Designing a minibinder against a bacterial HIT domain-containing protein

The target is a bacterial HIT domain-containing protein: MPLPKPTYKKPREQINSFEESTWHANDTPFYETEQVAVFKDLYPCTEGHLLFIPKQNEPDYIAEAYKLAYRCGEQWMEEEKIDGFNVGQNRGKCAGQTIMWPHVHFIPRKDGDIKNGQKGNGIRLSFPNGDHKEYY

The starting binder has 71 residues: RKYRLSEEQAFDLFPLVASLEFFGGGFDDDAFDAFLRSQGVDDPGDLSPEAFRETARAFDRDQERRRRAAQ

The site includes a target helix bearing Leu68, Arg71, Cys72, Gln75, Trp76, Glu78 and Glu79. Nearby strands contribute Phe30, Tyr31, Lys40, Leu50 and Phe52, and loops add Glu47, Gly48, Lys81 and Ile82. Every structure and outcome here is computed, not measured. Each trial makes replacements in the running best, initially the starting binder, which cannot be placed on the target with confidence.

Trial 1. Binder Glu64, in helix 3, has no reliable contacts to inspect. Rate Glu64Ser: helps, hurts, or neutral?

Prediction: Neutral. The binder's placement remains uncertain, and the starting sequence stays the running best.

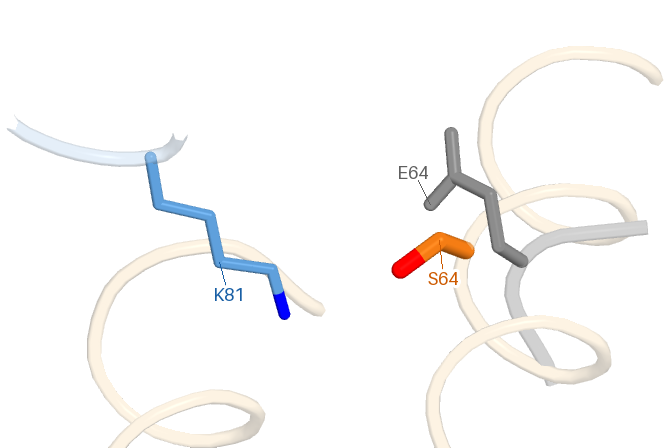
Glu64Ser, with the old side chain in gray, the new one in orange and target Lys81 in blue. These views use one predicted model apiece and draw its polar contacts as dashes; the text goes by what most predictions agree on, which may be fewer bonds.

Trial 2. Binder Val17 lies in helix 1 and Asp60 in helix 3, neither with an established partner. Is Val17Met + Asp60Ser likely to strengthen binding?

Prediction: Yes, likely, and this becomes the running best. A defined complex appears, with Met17 against target Phe30 and Tyr31 and Ser60 grazing target Glu79. Methionine may reach the aromatic patch more easily, while serine may relieve repulsion between acids, but their effects cannot be separated here.

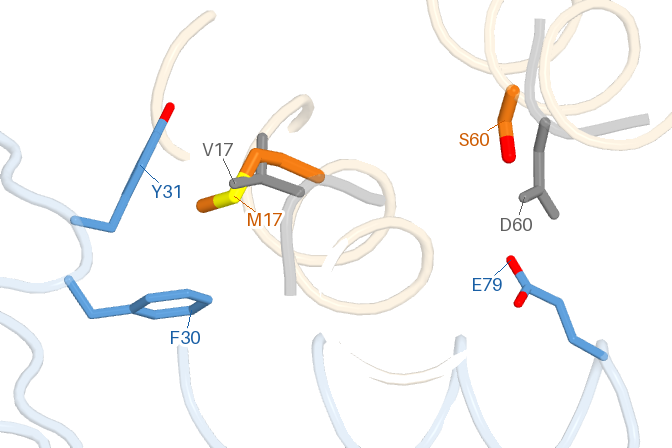
Val17Met + Asp60Ser with target Phe30, Tyr31 and Glu79.

Trial 3. In binder helix 1, Met17 rests on target Phe30 and Tyr31, and Ser19 hydrogen-bonds to target Glu79. Does the binder bind better with Met17Thr + Ser19Ala?

Prediction: No, far worse. The complex is no longer well defined. Threonine has less reach and alanine lacks a hydroxyl, so either or both could be responsible.

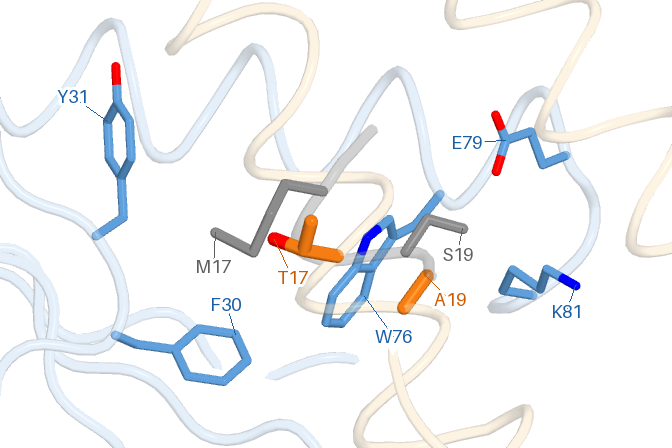
Met17Thr + Ser19Ala with target Phe30, Tyr31, Trp76, Glu79 and Lys81.

Trial 4. Binder Leu20, in helix 1, makes no consistent contact with the target. How does Leu20Glu change affinity?

Prediction: It probably lowers it sharply, and the binder loses its defined placement. Interface contacts do not explain this. One possibility is that leucine supports the binder's own fold, where a charge would be costly.

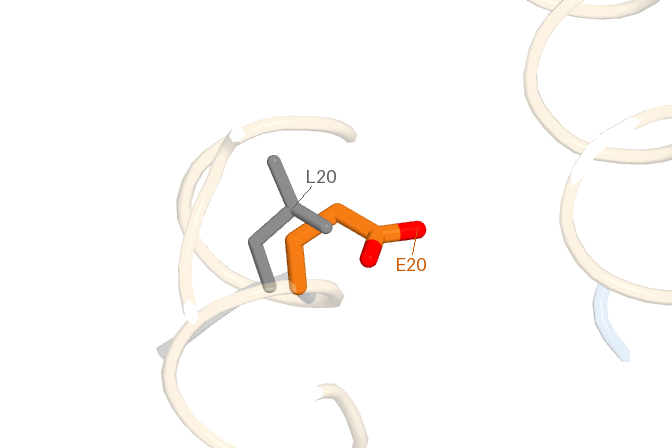
Leu20Glu, with no target residue near enough to draw.

Trial 5. In binder helix 1, Met17 touches target Phe30 and Tyr31, while Phe23 touches target Trp76 and Lys81. Rate Met17Trp + Phe23Trp: helps, hurts, or neutral?

Prediction: Neutral, so neither is kept. Both tryptophans retain those partners, and Trp23 adds target Glu47. However, binder Pro15 loses a backbone hydrogen bond to target Trp76, and binder Glu64 loses a salt bridge to target Lys81. The larger rings seem to fit without net benefit.

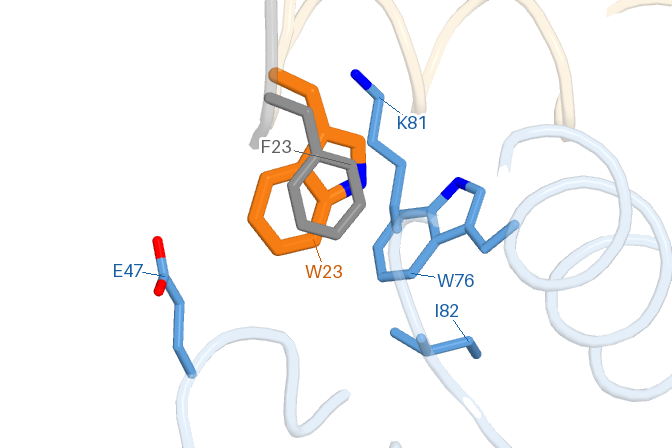
Phe23Trp with target Glu47, Trp76, Lys81 and Ile82.

Trial 6. In binder helix 1, Glu7 hydrogen-bonds to target Thr33 and the backbone of Glu34 and Gln35. Binder Phe14 nestles among target Phe30, Tyr31, Val38, Phe52, Leu68 and Cys72, and binder Pro15 meets target Arg71, Cys72, Gln75 and Trp76. In binder helix 3, Arg57 forms a salt bridge with target Glu78. Is Glu7Asn + Phe14Val + Pro15His + Arg57Gln likely to strengthen binding?

Prediction: No, it probably weakens it greatly. No reliable complex remains. Reduced nonpolar packing and a missing charge pair are plausible causes, though no single replacement can be blamed.

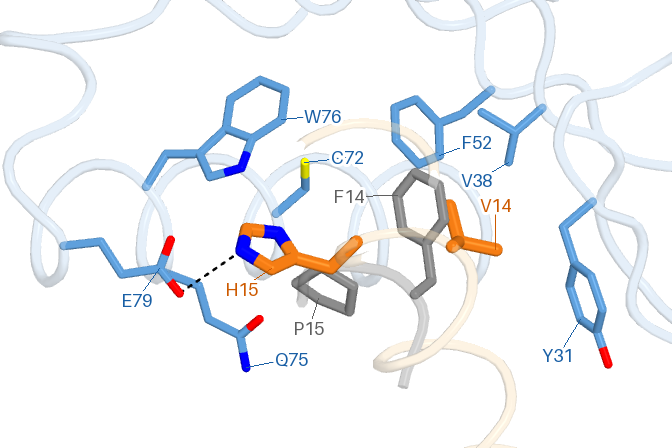
Phe14Val + Pro15His with target residues including Tyr31, Phe52, Cys72 and Trp76.

Trial 7. In binder helix 1, Glu7 bonds to the target's Thr33 to Gln35 stretch despite the like charge of target Glu34, and binder Leu16 leans on target Gln75. Does the binder bind better with Glu7Tyr + Leu16Pro?

Prediction: No, far worse. The binder has no dependable position. Proline lacks a backbone amide hydrogen and may distort the helix, especially beside binder Pro15, while tyrosine may disrupt the glutamate's hydrogen bonds.

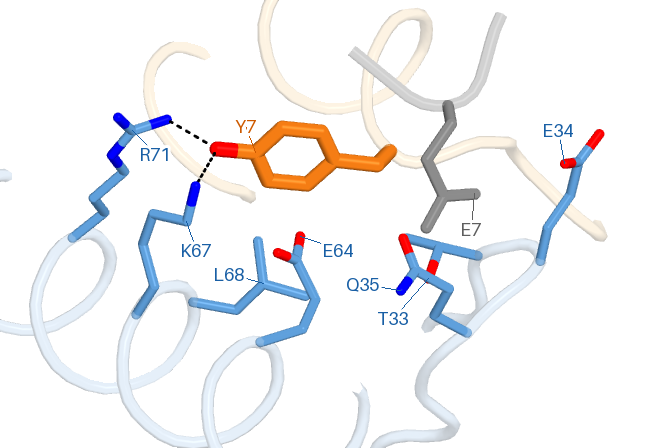
Glu7Tyr with target residues including Thr33, Glu34 and Gln35.

Trial 8. Binder Phe14 extends from helix 1 into the nonpolar patch around target Tyr31, Phe52 and Leu68. How does Phe14Thr change affinity?

Prediction: It probably lowers it sharply. The complex becomes uncertain, suggesting that this particular design depends on packing that a small, polar threonine cannot supply.

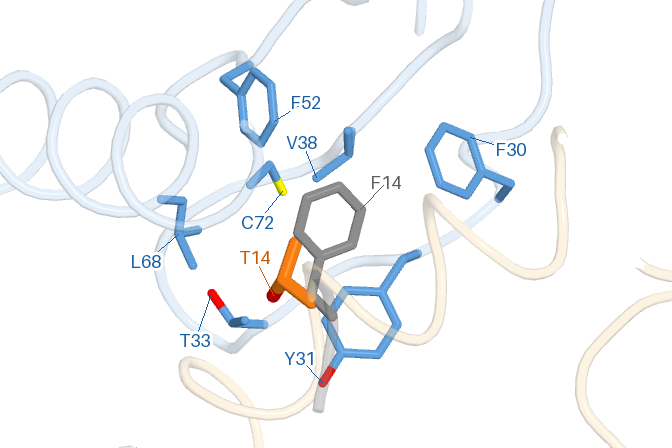
Phe14Thr with target residues including Phe30, Tyr31, Phe52 and Leu68.

Trial 9. Binder Ser19, in helix 1, hydrogen-bonds to target Glu79. Rate Ser19Asp: helps, hurts, or neutral?

Prediction: It hurts badly, leaving no trustworthy arrangement. Aspartate replaces a hydrogen bond donor with a negative charge beside a glutamate, so repulsion is a likely cause.

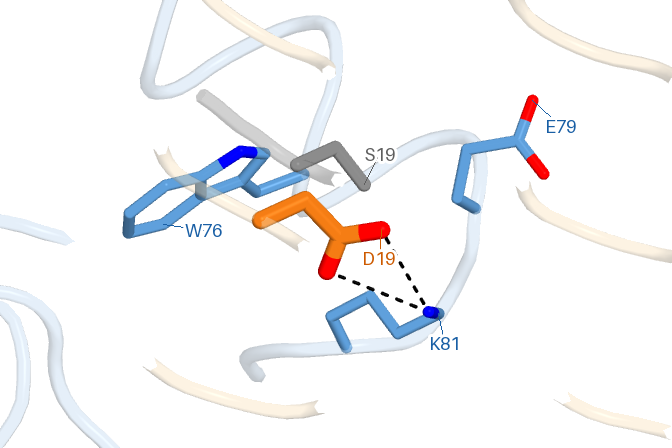
Ser19Asp with target Trp76, Glu79 and Lys81.

Trial 10. Binder Phe14 and Met17, a turn apart in helix 1, share contacts with target Phe30 and Tyr31. Is Phe14Thr + Met17Val likely to strengthen binding?

Prediction: No, it probably weakens it. Placement is again uncertain, perhaps because both side chains shrink away from the aromatic patch. The contacts do not explain why the loss is milder than with Phe14Thr alone.

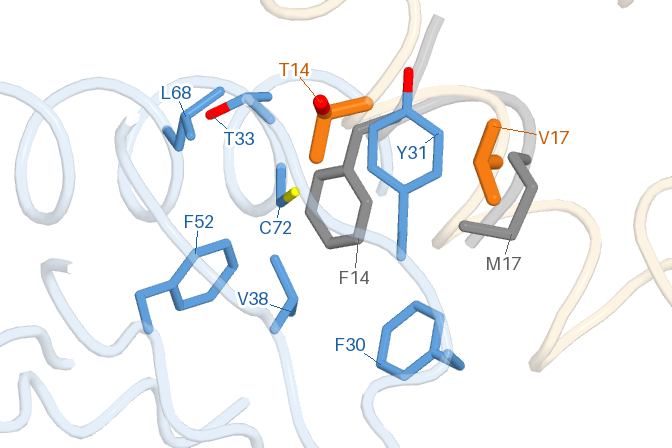
Phe14Thr + Met17Val with target residues including Phe30, Tyr31 and Phe52.

Trial 11. Binder Asp12, in helix 1, forms a salt bridge with target Arg71. Does the binder bind better with Asp12Tyr?

Prediction: No, worse. No clear complex emerges. Uncharged tyrosine cannot preserve the salt bridge, which probably helps orient the helix.

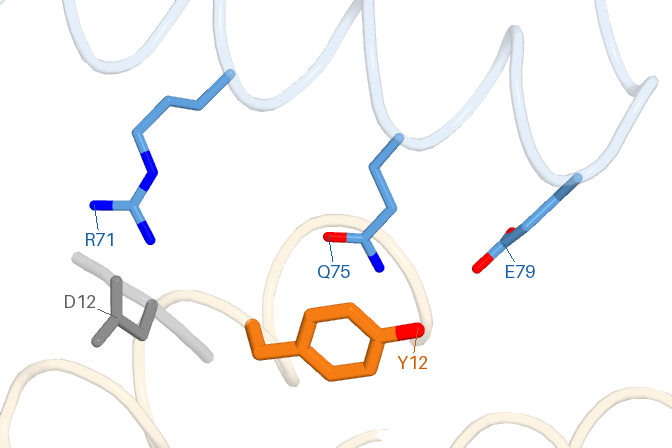
Asp12Tyr with target Arg71, Gln75 and Glu79.

Trial 12. Binder Pro15, within helix 1, lies against target Arg71, Cys72 and Gln75, and its backbone hydrogen-bonds to target Trp76. How does Pro15Val change affinity?

Prediction: It probably raises it greatly, giving a new running best. Val15 keeps the backbone bond and touches target Cys72, Gln75 and Trp76. Binder Phe11 gains packing with target Tyr31 and Cys72, and binder Asp12 bonds to target Gln75. Binder Glu7 gives up its bonds to target Thr33 and Glu34 but also escapes the latter's charge. Valine may allow a more regular helix while remaining compact and nonpolar.

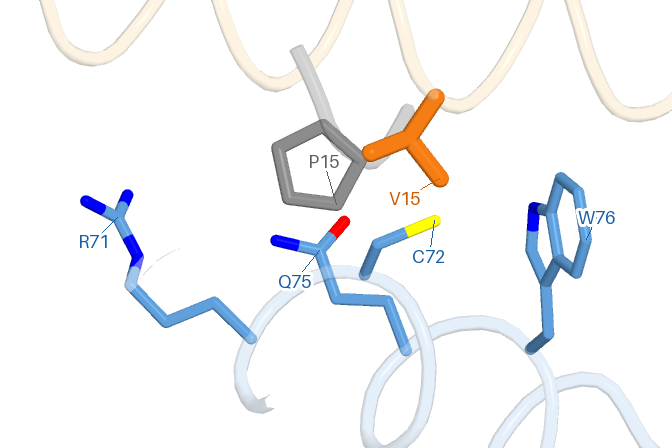
Pro15Val with target Arg71, Cys72, Gln75 and Trp76.

Trial 13. Binder Glu8, in helix 1, only brushes target Arg71. Rate Glu8Asp: helps, hurts, or neutral?

Prediction: Neutral, so Glu8 stays. Binder Asp8 and Asp12 both gain salt bridges to target Arg71, while binder Phe14 loses contact with target Leu50 and Cys72. The gains and losses may cancel.

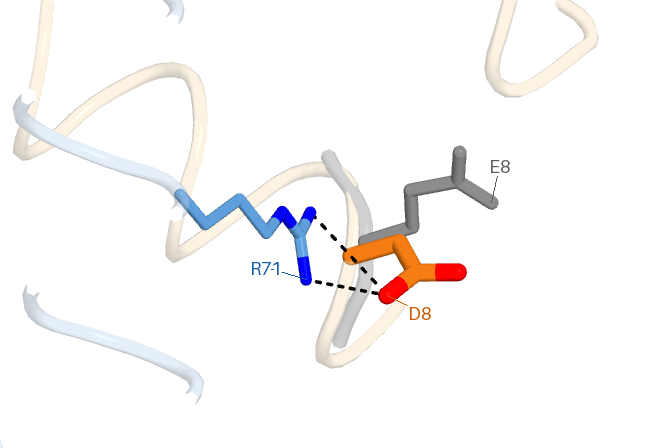
Glu8Asp with target Arg71.

Trial 14. Binder Phe22, in helix 1, sits among target Phe30, Lys40, Gly48, Leu50 and Trp76. Is Phe22Gln likely to strengthen binding?

Prediction: No, it probably weakens it. Gln22 retains only target Gly48, hydrogen-bonding to its backbone. Binder Arg53 gains a bond to target Gln75, but binder Glu21 loses its salt bridge to target Lys40. The new hydrogen bonds apparently cannot replace the ring's broad packing.

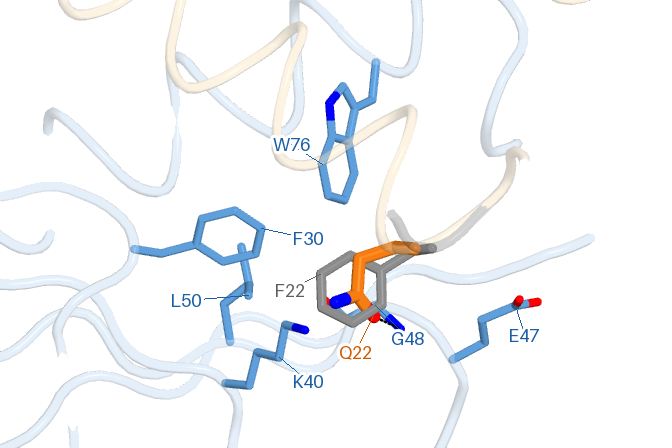
Phe22Gln with target Phe30, Lys40, Glu47, Gly48, Leu50 and Trp76.

Trial 15. In helix 1, binder Ala10 grazes target Tyr31, and binder Phe23 rests against target Glu47, Trp76, Lys81 and Ile82. Does the binder bind better with Ala10Ile + Phe23His?

Prediction: No, worse. Ile10 still makes only glancing contact, His23 loses target Glu47, and other contacts along the helix shift. A smaller, more polar ring may suit this patch less well, although isoleucine could also contribute.

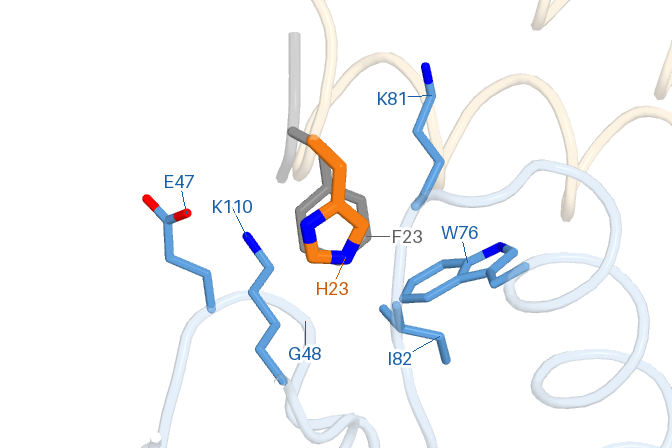
Phe23His with target residues including Glu47, Trp76, Lys81 and Ile82.

Trial 16. In helix 1, binder Phe11 meets target Tyr31, Leu68, Arg71 and Cys72, and binder Ala18 meets target Trp76. How does Phe11Trp + Ala18Asn change affinity?

Prediction: It probably lowers it. Trp11 adds target Phe52 and a hydrogen bond to target Gln75, and Asn18 still touches target Trp76. Yet binder Phe14 loses target Phe52, and binder Glu21 loses target Phe30 and Lys40. Extra bulk may displace these neighbors, or asparagine may be too polar for its surroundings.

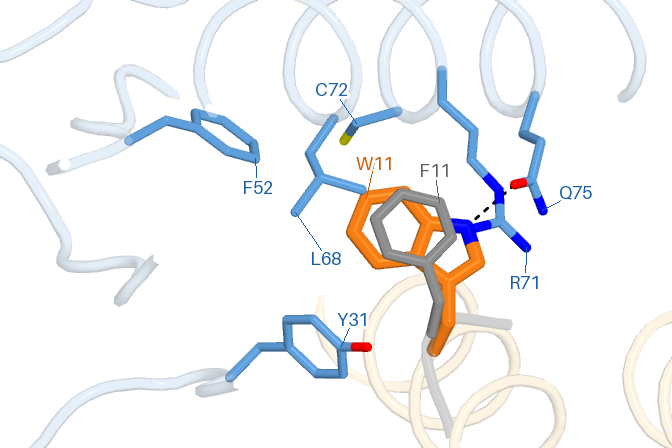
Phe11Trp with target Tyr31, Phe52, Leu68, Arg71, Cys72 and Gln75.

Trial 17. Binder Glu21, in helix 1, touches target Phe30 and forms a salt bridge with target Lys40. Rate Glu21Tyr: helps, hurts, or neutral?

Prediction: Neutral, and it is not kept. Tyr21 lies against both partners and hydrogen-bonds to the lysine, apparently a fair exchange for the charge pair.

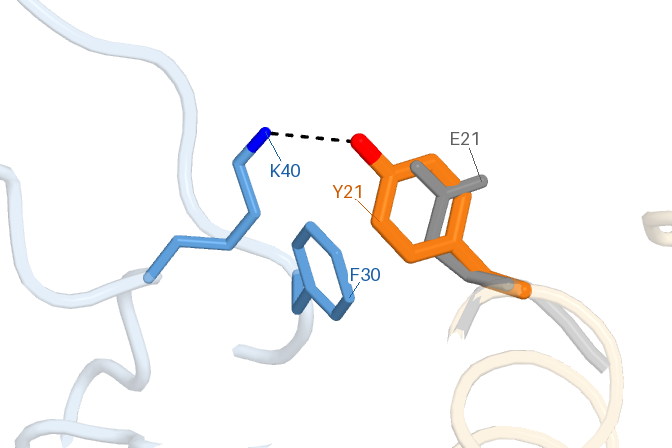
Glu21Tyr with target Phe30 and Lys40.

Trial 18. In binder helix 1, Phe11 and Val15 cover target Tyr31 and parts of the target helix from Leu68 to Trp76. In helix 3, binder Arg53 faces the like charge of target Arg71, while binder Arg57 pairs with target Glu78 and Glu79. Is Phe11Trp + Val15Lys + Arg53Leu + Arg57Met likely to strengthen binding?

Prediction: No, probably neutral, and the running best stands. Trp11 contacts target Tyr31, Phe52 and Leu68. Lys15 hydrogen-bonds to target Gln75 and keeps the backbone bond to target Trp76. Leu53 has no regular partner, and Met57 lies along target Gln75, Glu78 and Glu79. Relief of repulsion and new contacts may offset the lost salt bridges.

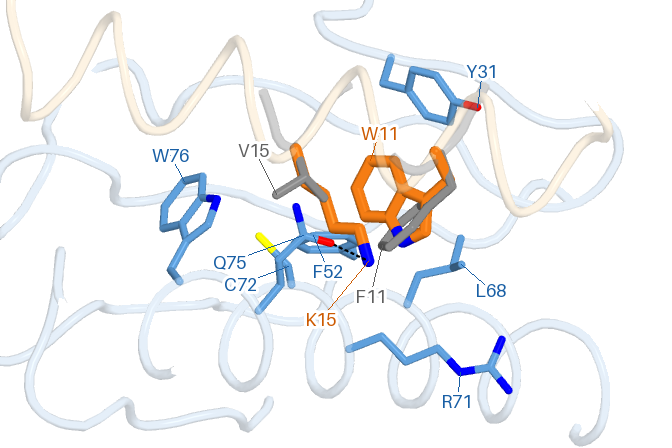
Phe11Trp + Val15Lys with target residues including Tyr31, Phe52, Gln75 and Trp76.

Trial 19. Binder Phe14, in helix 1, now touches target Phe30, Tyr31, Val38, Leu50, Phe52 and Cys72. Binder Asp28, in a loop, and Ala56, in helix 3, lack steady partners, while binder Glu64 just reaches target Lys81. Does the binder bind better with Phe14Thr + Asp28Ser + Ala56Ile + Glu64Asn?

Prediction: Yes, better, and all four enter the running best. Thr14 touches only target Tyr31, Ser28 remains without a partner, and Ile56 grazes target Gln75. Asn64 hydrogen-bonds to target Lys81 and the backbone of target Glu79. Binder Glu8 gains a salt bridge to target Arg71 and binder Phe11 reaches target Phe52, although binder Val15 and Ala18 lose packing against target Trp76. Phe14Thr is very damaging alone in trial 8, so Val15 or the accompanying replacements may reduce dependence on that ring. No single replacement can take the credit.

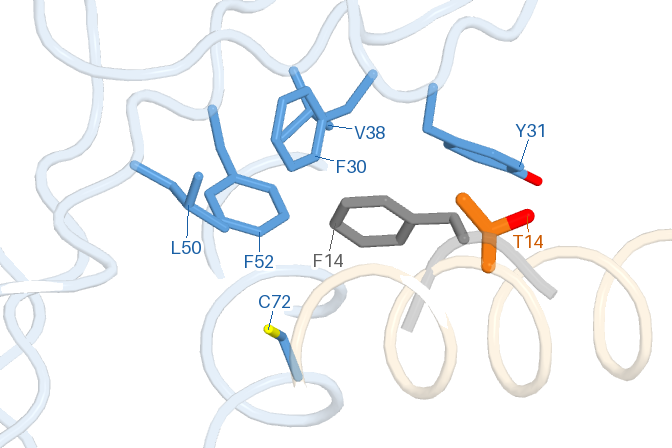
Phe14Thr with target Phe30, Tyr31, Val38, Leu50, Phe52 and Cys72.

The overall best is the design from trial 19, which has a confidently modelled interface and is predicted to bind far better than the start. It carries Phe14Thr + Pro15Val + Val17Met + Asp28Ser + Ala56Ile + Asp60Ser + Glu64Asn.

Its sequence is: RKYRLSEEQAFDLTVLMASLEFFGGGFSDDAFDAFLRSQGVDDPGDLSPEAFRETIRAFSRDQNRRRRAAQ

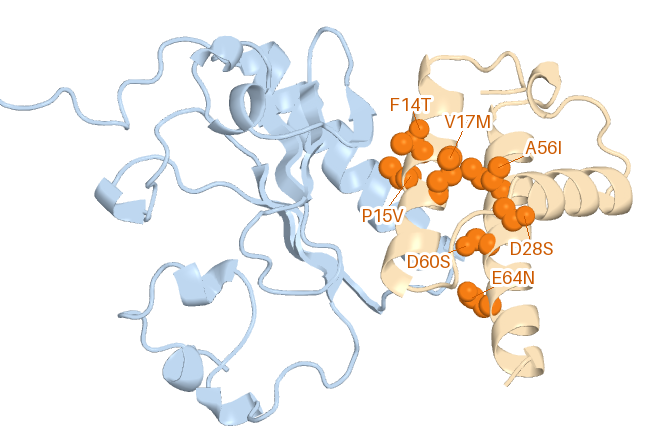
The whole final complex, with the target in pale blue, the binder in pale orange and side chains that differ from the start as orange spheres.

The predictions favor a binder whose helix 1 carries most of the packing. Aromatic rings suit binder position 11, against target Tyr31, Phe52 and Leu68, and binder positions 22 and 23, around target Trp76. Valine in place of proline at binder position 15 gives the clearest single gain. An acid at position 12 suits target Arg71, and a small hydrogen bond donor at 19 suits target Glu79. Binder position 8 accepts either acid, and 21 accepts glutamate or tyrosine. Longer nonpolar side chains appear useful at 17 in early designs, while the need for a ring at 14 depends on the rest of the sequence. In binder helix 3, neutral polar residues at 60 and 64 bond to target Glu79 and Lys81, though their benefit appears only alongside other replacements.

The predictions disfavor acids at binder positions 19 and 20, tyrosine at 12 and glutamine at 22. Combined replacements also suggest caution with proline at 16, asparagine at 18 and histidine at 23.